# Side-chain replacements in a minibinder against ribonuclease VapC

The target was the bacterial ribonuclease VapC.

Target sequence: MIVLDTHVLVWWIGGDPKLSRKASDTIRKELPNGNLGIPAISAWEVGMLVAKGRLALGMDIDEWLNILLSVLNVTLLPLTAQAALDSTRLPGDFHGDPADRMIVATARAENAPLVTADQRIRAYRHVRTIW

Starting binder sequence: SPPSPEEVKRYVEETLERLRRASPEERERILREFKAKAKAHPREFRKQVRESGDQELALALLSL

Here is the predicted structure of the unmutated complex.
């Protein structure tokens, strides 16, 4: 299992060149095996970006998500009560906003690397990252 | 006039067959053609790609 943060998800789906070659190659290798996960908070973040006019999808967001989960077989990783609590007490010093903390906690709960460009998350020593 | 559901289904099936035989460079061209047609008729293409279950064409649709 690899976990994508919200920006990586958006860049991957959109074919955006901001996606690093290593992230792109890793996603390509894992996609056929059903090993891609996204945190549930990322669905909320995509929804907010669309609602604010910061992201345009070429289709209705519910249909977009359905194809992502049912055809691409991306796993939507729930924000469990345990992961939500753990997001408030991450080991070491991590000063990310609430969404970043929940994403990190979800990846940690899965014992999975997080694909992210975020330098604060990449510097955090208690989650593996890919970029 | 817009293509029938059966015409789109046949096009999707043919596209998948072409992709099975394609080199990496040919795949990029085939996907570009597919995206252009899907953009012109989005509802029926989304339906047929969902029914096909193909991940590469699904990703192409999501990228539009």
């Amino acid at each position: 299992m690899i976990v994508l943060d919200t920006h990586v998800l958006v860049w991957w789906i959109g074919g955006d060149p901001k996606l690093s070659r290593k992230a792109s190659d890793t996603i390509r290798k894992e996609l056929p095996n059903g090993n891609l996960g996204i945190p549930a908070i990322s669905a909320w973040e995509v929804g907010m970006l669309v609602a604010k006019g910061r992201l345009a999808l070429g289709m209705d967001i519910d249909e977009w998500l359905n194809i992502l989960l049912s055809v691409l077989n991306v796993t939507l990783l729930p924000l469990t009560a345990q992961a939500a609590l753990d997001s408030t007490r991450l080991p070491g010093d991590f000063h990310g906003d609430p969404a970043d903390r929940m994403i990190v906690a979800t990846a940690r709960a899965e014992n999975a690397p997080l694909v992210t460009a975020d330098q604060r998350i990449r510097a955090y020593r208690h989650v593996r990252t890919i970029w | 006039s817009p293509p029938s559901p059966e015409e789109v289904k046949r096009y999707v099936e043919e596209t998948l067959e072409r992709l099975r035989r394609a080199s990496p460079e040919e795949r990029e061209r085939i996907l570009r053609e597919f995206k252009a047609k899907a953009k012109a008729h989005p509802r029926e293409f989304r339906k047929q790609v969902r029914e096909s279950g193909d991940q590469e064409l699904a990703l192409a649709l999501l990228s539009l």

All structures and outcomes described here were predicted by computation, and none was checked by experiment.

## Round 1: D54R

D54R ranked lower than the starting design, which remained the parent. Binder position 54 lay in a loop and only grazed target V71, whether it held aspartate or arginine. The replacement reversed a charge at the edge of the interface, but the contacts did not explain the decline.

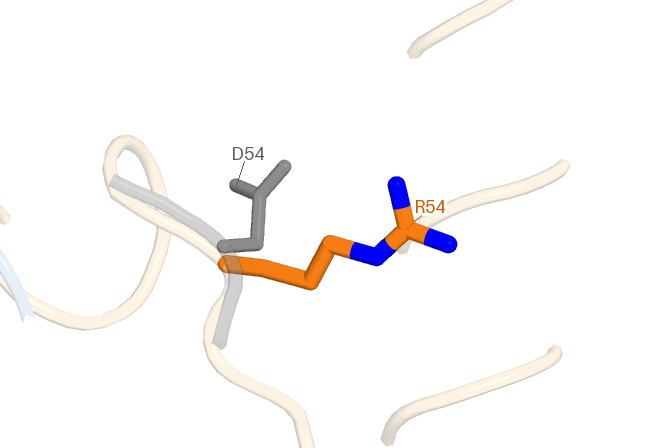
D54R, with the old side chain gray and the new one orange; target residues, otherwise blue, are too distant to be drawn. Here and below, any dashes link polar atoms that lie close in one sampled model; the text follows the consensus of the predictions, so the two can differ.

## Round 2: R46L

R46L left predicted affinity essentially unchanged and was not kept. In binder helix 3, R46 had rested against target M59 and E63, forming a salt bridge with the latter. Leucine lost the bridge, still touched both residues and reached target I67, while binder Q55 gained a hydrogen bond to the backbone of target V71. These gains may have offset the lost charge pair.

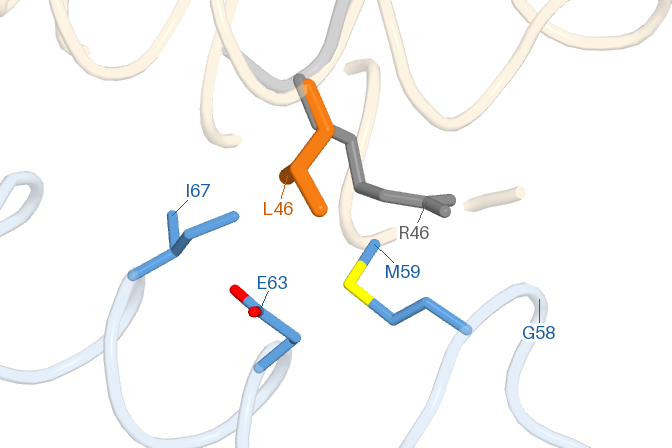
R46L with target G58, M59, E63 and I67.

## Round 3: R46I

Predicted affinity increased with R46I, and this variant became the parent. Isoleucine also gave up the salt bridge while staying against target M59 and E63. Binder Q55 again gained the bond to the target V71 backbone, and this time binder R50 also formed a hydrogen bond to target N66. Since leucine is similarly hydrophobic, isoleucine's advantage may have come from its shape or from that neighboring bond.

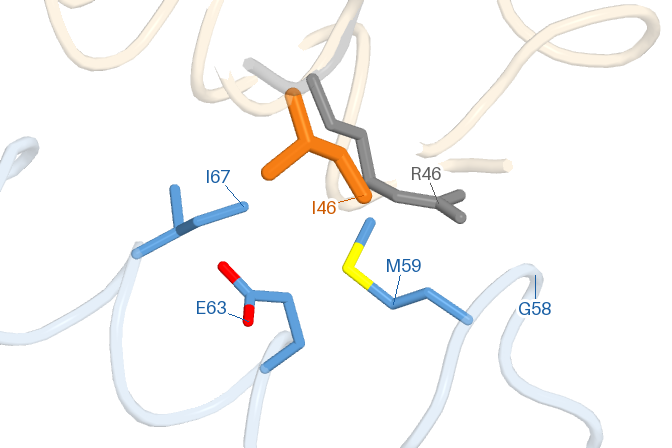
R46I with target G58, M59, E63 and I67.

## Round 4: R50K+L59K+L61E

The calculation disfavored R50K+L59K+L61E, so the parent was retained. K50 preserved arginine's salt bridge to target E63, hydrogen bond to N66 and contact with I67, but no longer reached V71. In binder helix 4, K59 kept leucine's contacts with target W12 and L72, adding I13 and a hydrogen bond to the W12 backbone. Binder position 61 stayed marginal to target M59, and binder L62 lost target L72. A charge among nonpolar residues at position 59 was a plausible cost, although no replacement was isolated.

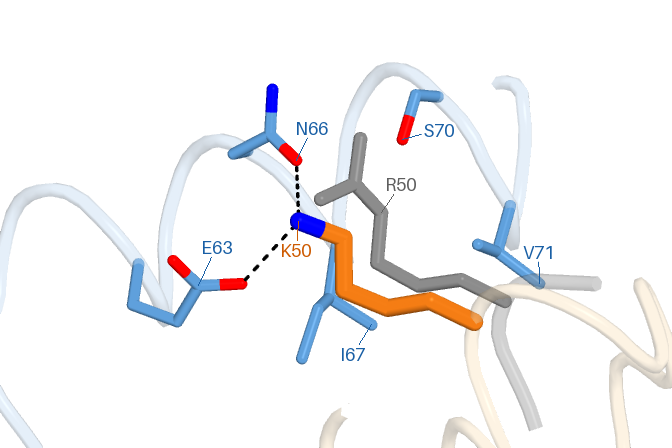
R50K with target E63, N66, I67, S70 and V71.

## Round 5: I46A+D54E

I46A+D54E ranked about level with the parent and was not adopted. The small alanine touched target E63 but not M59, and binder R50 lost its hydrogen bond to target N66. Binder L61 came into contact with target M59, perhaps compensating for the shorter side chain. E54, like the aspartate before it, only brushed target V71.

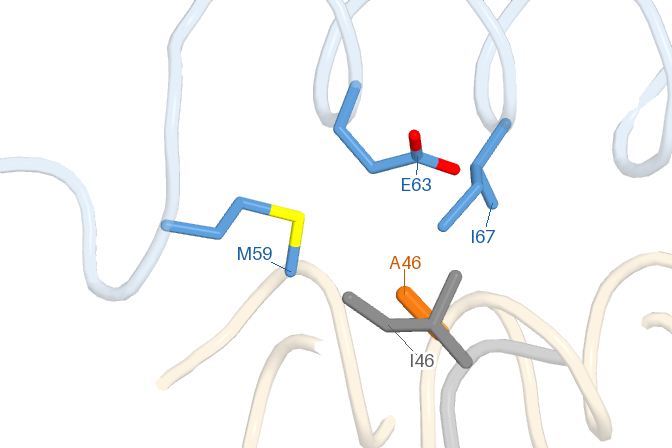
I46A with target M59, E63 and I67.

## Round 6: L59H

L59H decreased predicted affinity and was discarded. Leucine had lain against target W12 and L72. Histidine contacted W12 and I13 instead and made hydrogen bonds to W12, including its backbone. Elsewhere, binder L62 lost target L72, and binder Q55 lost its bond to the target V71 backbone. The new polar interactions apparently did not repay the poorer seating of helix 4 around target V71 and L72.

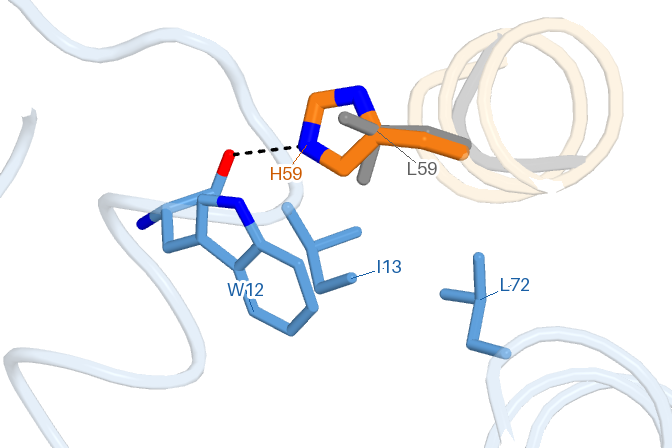
L59H with target W12, I13 and L72.

## Round 7: V8T+P42L+I46A

V8T+P42L+I46A ranked below the parent and was set aside. In binder helix 3, L42 reached target M59, whereas proline had made no lasting contact. A46 again lost target M59, and the bond from binder R50 to target N66 again disappeared. Position 8, in binder helix 1, did not engage the target with either residue. Because I46A had been tolerated alongside D54E, its lost contacts alone did not account for the decline.

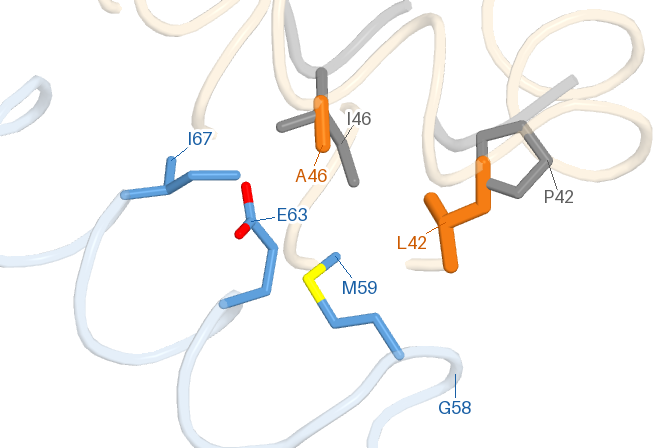
I46A and P42L with target G58, M59, E63 and I67.

## Round 8: Q55A+L62Y

Q55A+L62Y was strongly disfavored and was not kept. The variant could not be placed reliably on the target. In the parent, Q55 touched target L31 and L72 and bonded to the backbone of V71 and L72, while binder L62 sat among target I13, M59, W64, I67, L68 and L72. Alanine cannot make those side-chain hydrogen bonds, and tyrosine may have been too large or polar for the hydrophobic pocket. Either could have been responsible.

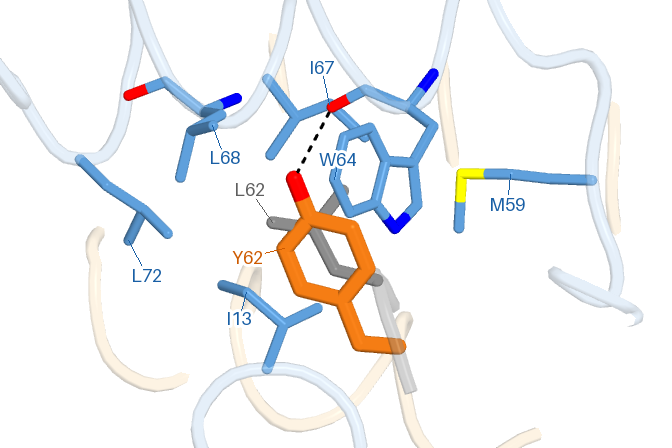
L62Y with target I13, M59, W64, I67, L68 and L72.

## Round 9: R50L+S63W

Predicted affinity fell sharply with R50L+S63W, leaving the parent in place. No dependable binding geometry emerged. Leucine could not reproduce the salt bridge and hydrogen bond that R50 had made with target E63 and N66. Binder S63, in helix 4, had only skimmed target I13 and G14, and a tryptophan there may have lacked room. The two effects could not be separated.

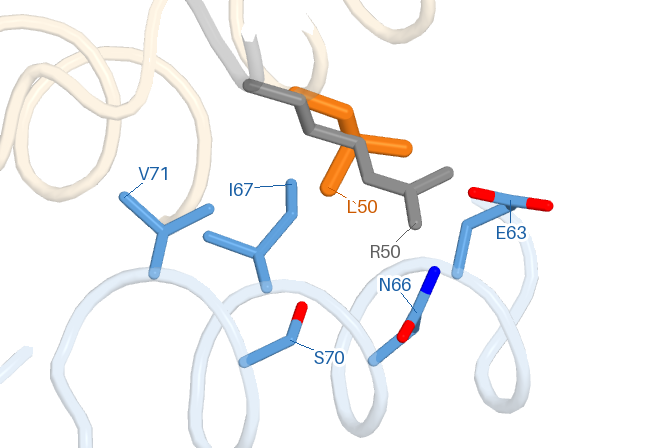
R50L with target E63, N66, I67, S70 and V71.

## Round 10: Q55W

Q55W alone ranked far lower than the parent and was rejected. Tryptophan kept the contacts with target L31 and L72 and added N73, but the hydrogen bonds to the V71 and L72 backbone were gone. Binder A58 also lost target L72. The bulky ring probably disturbed the close approach of helix 4 while leaving the target backbone without its polar partner.

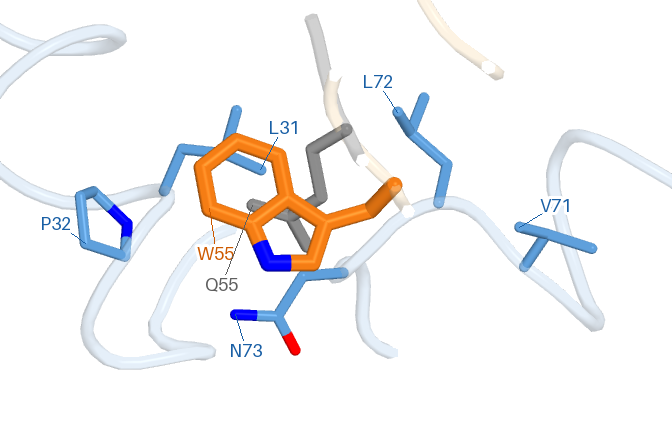
Q55W with target L31, P32, V71, L72 and N73.

## Round 11: R50K+A58V+S63T

R50K+A58V+S63T produced a large decrease in predicted affinity and was dropped. The modelled complex was too uncertain for new contacts to be assigned. In the parent, A58 in helix 4 lay directly against target V71 and L72, where even valine might have been too large. Valine and threonine also suit helices less well than alanine does. Although each replacement was chemically conservative, the combination was not tolerated.

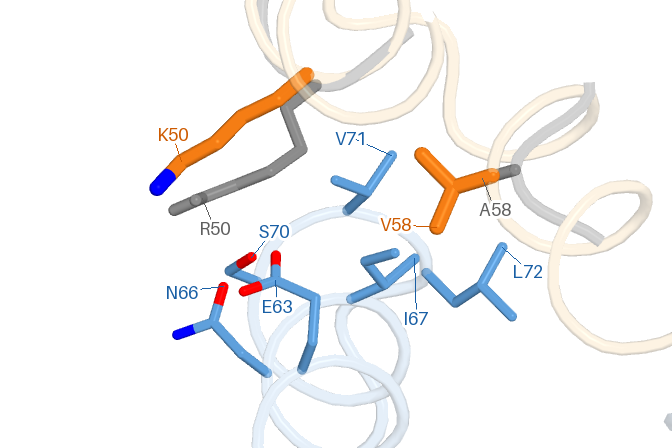
R50K and A58V, overlaid on the parent's pose, with target E63, N66, I67, S70, V71 and L72.

## Round 12: I46H+Q55W+S63F

The calculation heavily disfavored I46H+Q55W+S63F, and the parent stood. No trustworthy arrangement of the two chains was found. Ring-bearing side chains had replaced the isoleucine beside target M59 and E63, the glutamine bonded to the target backbone, and the serine near target I13 and G14. Q55W had been very damaging alone and may have sufficed, so little could be inferred about the other two.

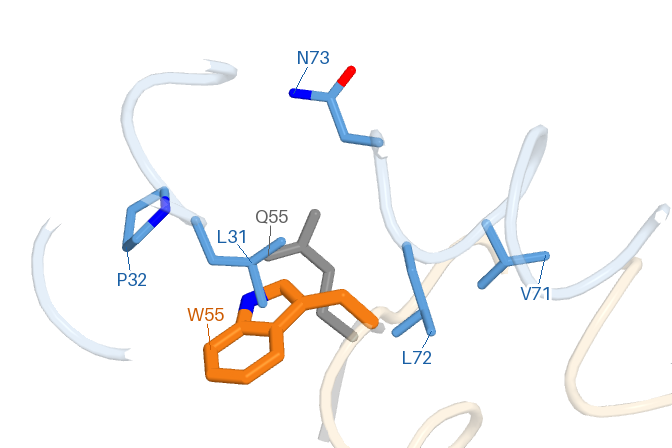
Q55W with target L31, P32, V71, L72 and N73.

## Round 13: I46V+L59K+L62K

I46V+L59K+L62K ranked far below the parent and was not carried forward. Its position on the target was unresolved. Valine only shortened the side chain facing target M59 and E63, but the lysines replaced leucines that had covered nonpolar surface: L59 at target W12 and L72, and L62 in the pocket around target W64 and L68. The cost of burying charge was a likely, though not isolated, cause.

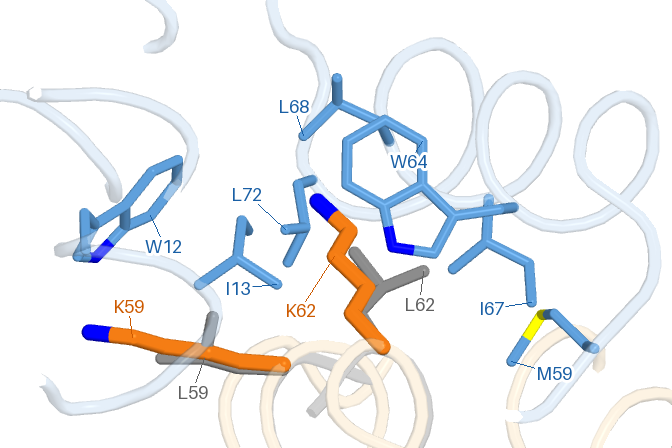
L62K and L59K, overlaid on the parent's pose, with target W12, I13, M59, W64, I67, L68 and L72.

## Round 14: K37Y+R50K

K37Y+R50K was favored by the calculation, and both replacements joined R46I in the new parent. K50 reproduced arginine's salt bridge with target E63, hydrogen bond to N66 and contacts with I67 and V71. Position 37, in binder helix 2, had no persistent target contact before or after. The contacts therefore did not explain the gain, but lysine at position 50 was evidently acceptable, which cast suspicion on its companion replacements in rounds 4 and 11.

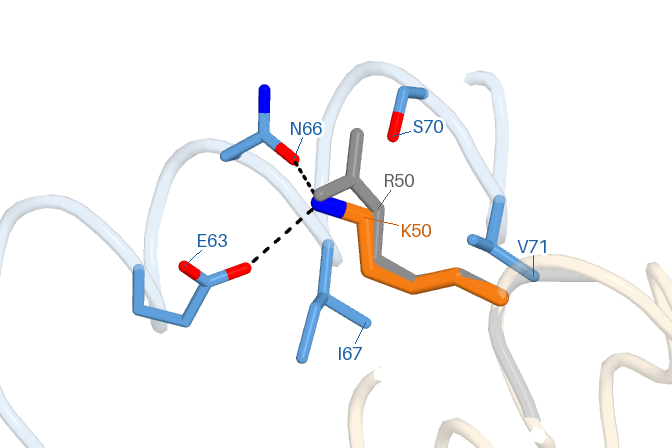
R50K with target E63, N66, I67, S70 and V71.

## Round 15: L59F+S63A

With L59F+S63A, predicted affinity decreased, and neither replacement was kept. In this parent, L59 touched target W12 and I13. Phenylalanine retained both and added L72, but binder Q55 lost target L31. Binder position 63 remained at the fringe of target I13. The larger ring may have displaced helix 4, although a contribution from S63A could not be excluded.

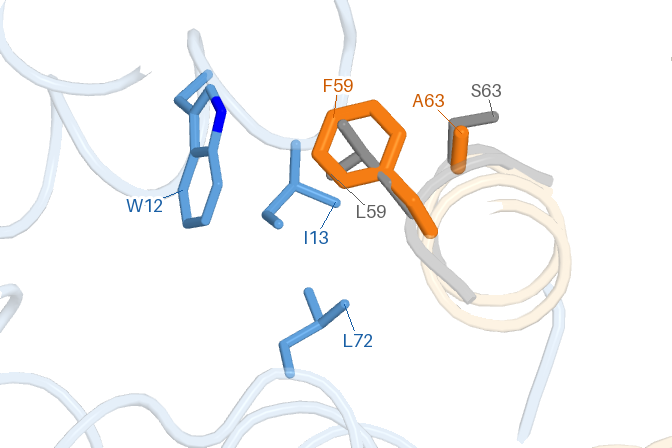
L59F and S63A with target W12, I13 and L72.

## Round 16: R43K

R43K made no appreciable difference to the ranking, and the parent was unchanged. Neither arginine nor lysine at this position in binder helix 3 held a stable contact with the target. A neutral outcome was consistent with a replacement that preserved charge outside the interface.

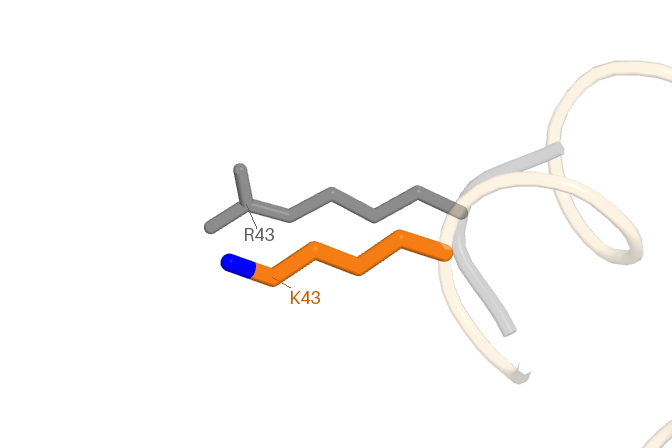
R43K, with no target residue near enough to be drawn.

## Round 17: Q55Y+A58M+L62S

Predicted affinity dropped steeply for Q55Y+A58M+L62S, which was discarded. No reliable binding mode was obtained. Tyrosine replaced the glutamine bonded to the target V71 backbone, methionine added bulk where alanine had met V71, and serine removed the leucine that filled the target's hydrophobic pocket. Crowding at the first two sites or a cavity at the third could each have unseated helix 4.

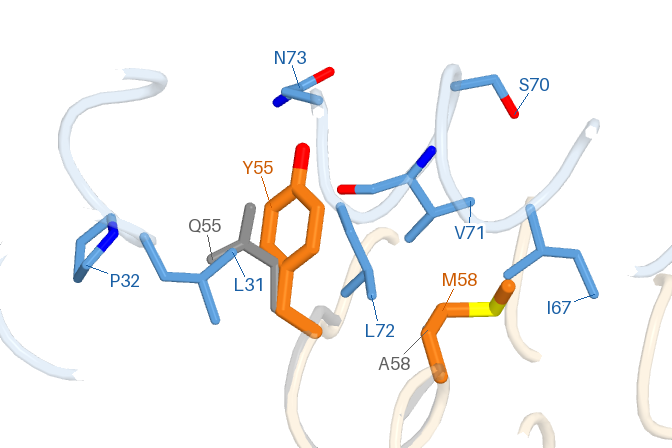
Q55Y and A58M, overlaid on the parent's pose, with target L31, P32, I67, S70, V71, L72 and N73.

## Round 18: P42L+E51A+Q55R

P42L+E51A+Q55R ranked higher and became the parent. L42 gained contact with target M59, as in round 7, but now with binder I46 present. R55 gave up glutamine's bond to the target V71 backbone, kept L31 and L72, and reached P32. Position 51, in binder helix 3, had no regular contact in either form. Wider coverage of nonpolar surface may have helped, though no replacement could be credited alone. The result also suggested that tryptophan's rigid bulk had mattered more in round 10 than the lost hydrogen bonds.

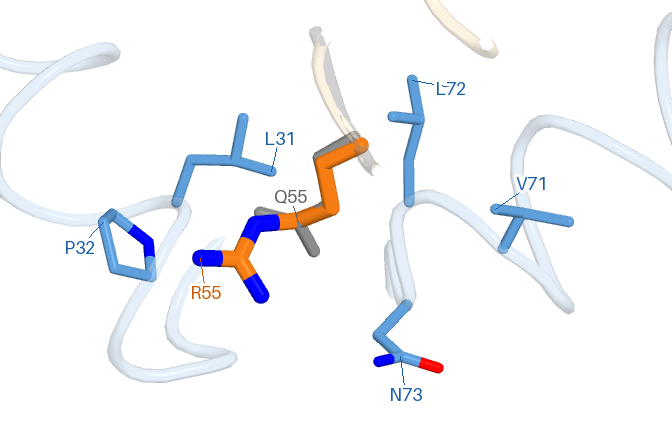
Q55R with target L31, P32, V71, L72 and N73.

## Round 19: K50L+S63F

K50L+S63F was strongly disfavored and was not adopted. The binder's placement was again uncertain. Leucine could not maintain lysine's polar links to target E63 and N66, and phenylalanine added bulk where serine had scarcely met target I13. The outcome echoed round 9, but both rounds paired leucine at binder position 50 with an aromatic residue at 63, so the cause stayed ambiguous.

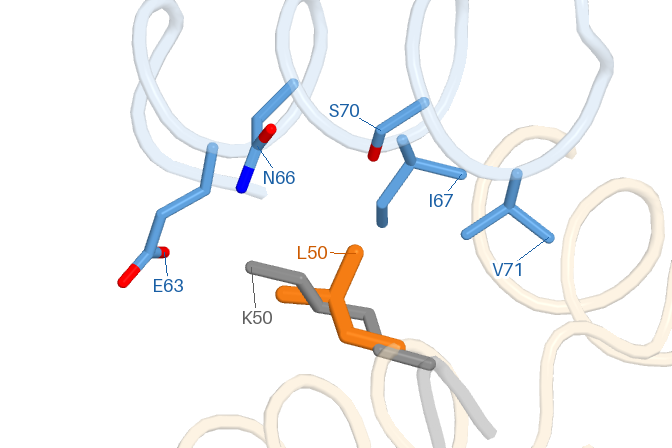
K50L with target E63, N66, I67, S70 and V71.

## Final design and target preferences

The best design came from round 18 and carried K37Y+P42L+R46I+R50K+E51A+Q55R. It ranked far higher than the starting design, and its interface was predicted with confidence.

Final binder sequence: SPPSPEEVKRYVEETLERLRRASPEERERILREFKAYAKAHLREFIKQVKASGDRELALALLSL

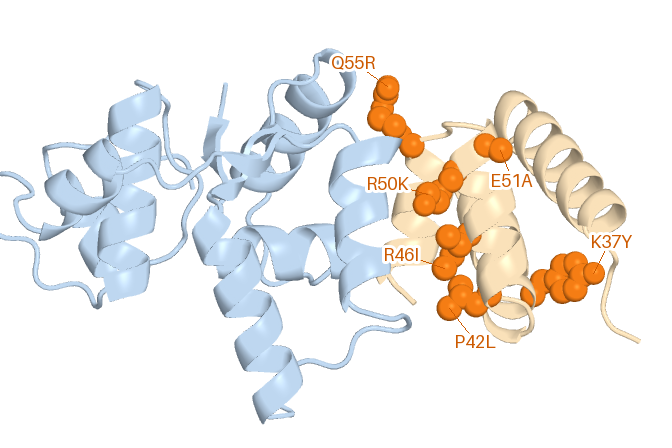
The final complex, with the target pale blue, the binder pale orange and side chains that differ from the start shown as orange spheres.

The predictions favored a closely fitted aliphatic face on binder helix 4. L62 occupied the pocket formed by target I13, M59, W64, I67, L68 and L72, with binder L59 against target W12 and I13 and the small binder A58 against target V71 and L72. Backbone hydrogen bonds linked binder L62 to target W64 and binder L64 to target G58. At position 55, a flexible polar side chain, glutamine or arginine, suited the surface near target L31 and L72.

On binder helix 3, the favored design placed nonpolar L42 and I46 against target M59, although only R46I was shown to help on its own. Position 50 was best served by a long, positively charged side chain that could lie across target I67 and V71 while pairing with E63 and N66.

The calculation disfavored tryptophan at binder position 55, histidine at 59 and arginine at 54 as single replacements. Evidence from combinations also argued against lysine or phenylalanine at 59, tyrosine, lysine or serine at 62, larger residues at 58, aromatic residues at 63 and leucine at 50. Overall, the predictions favored extending contact at the edges of the site while leaving binder A58, L59 and L62 undisturbed.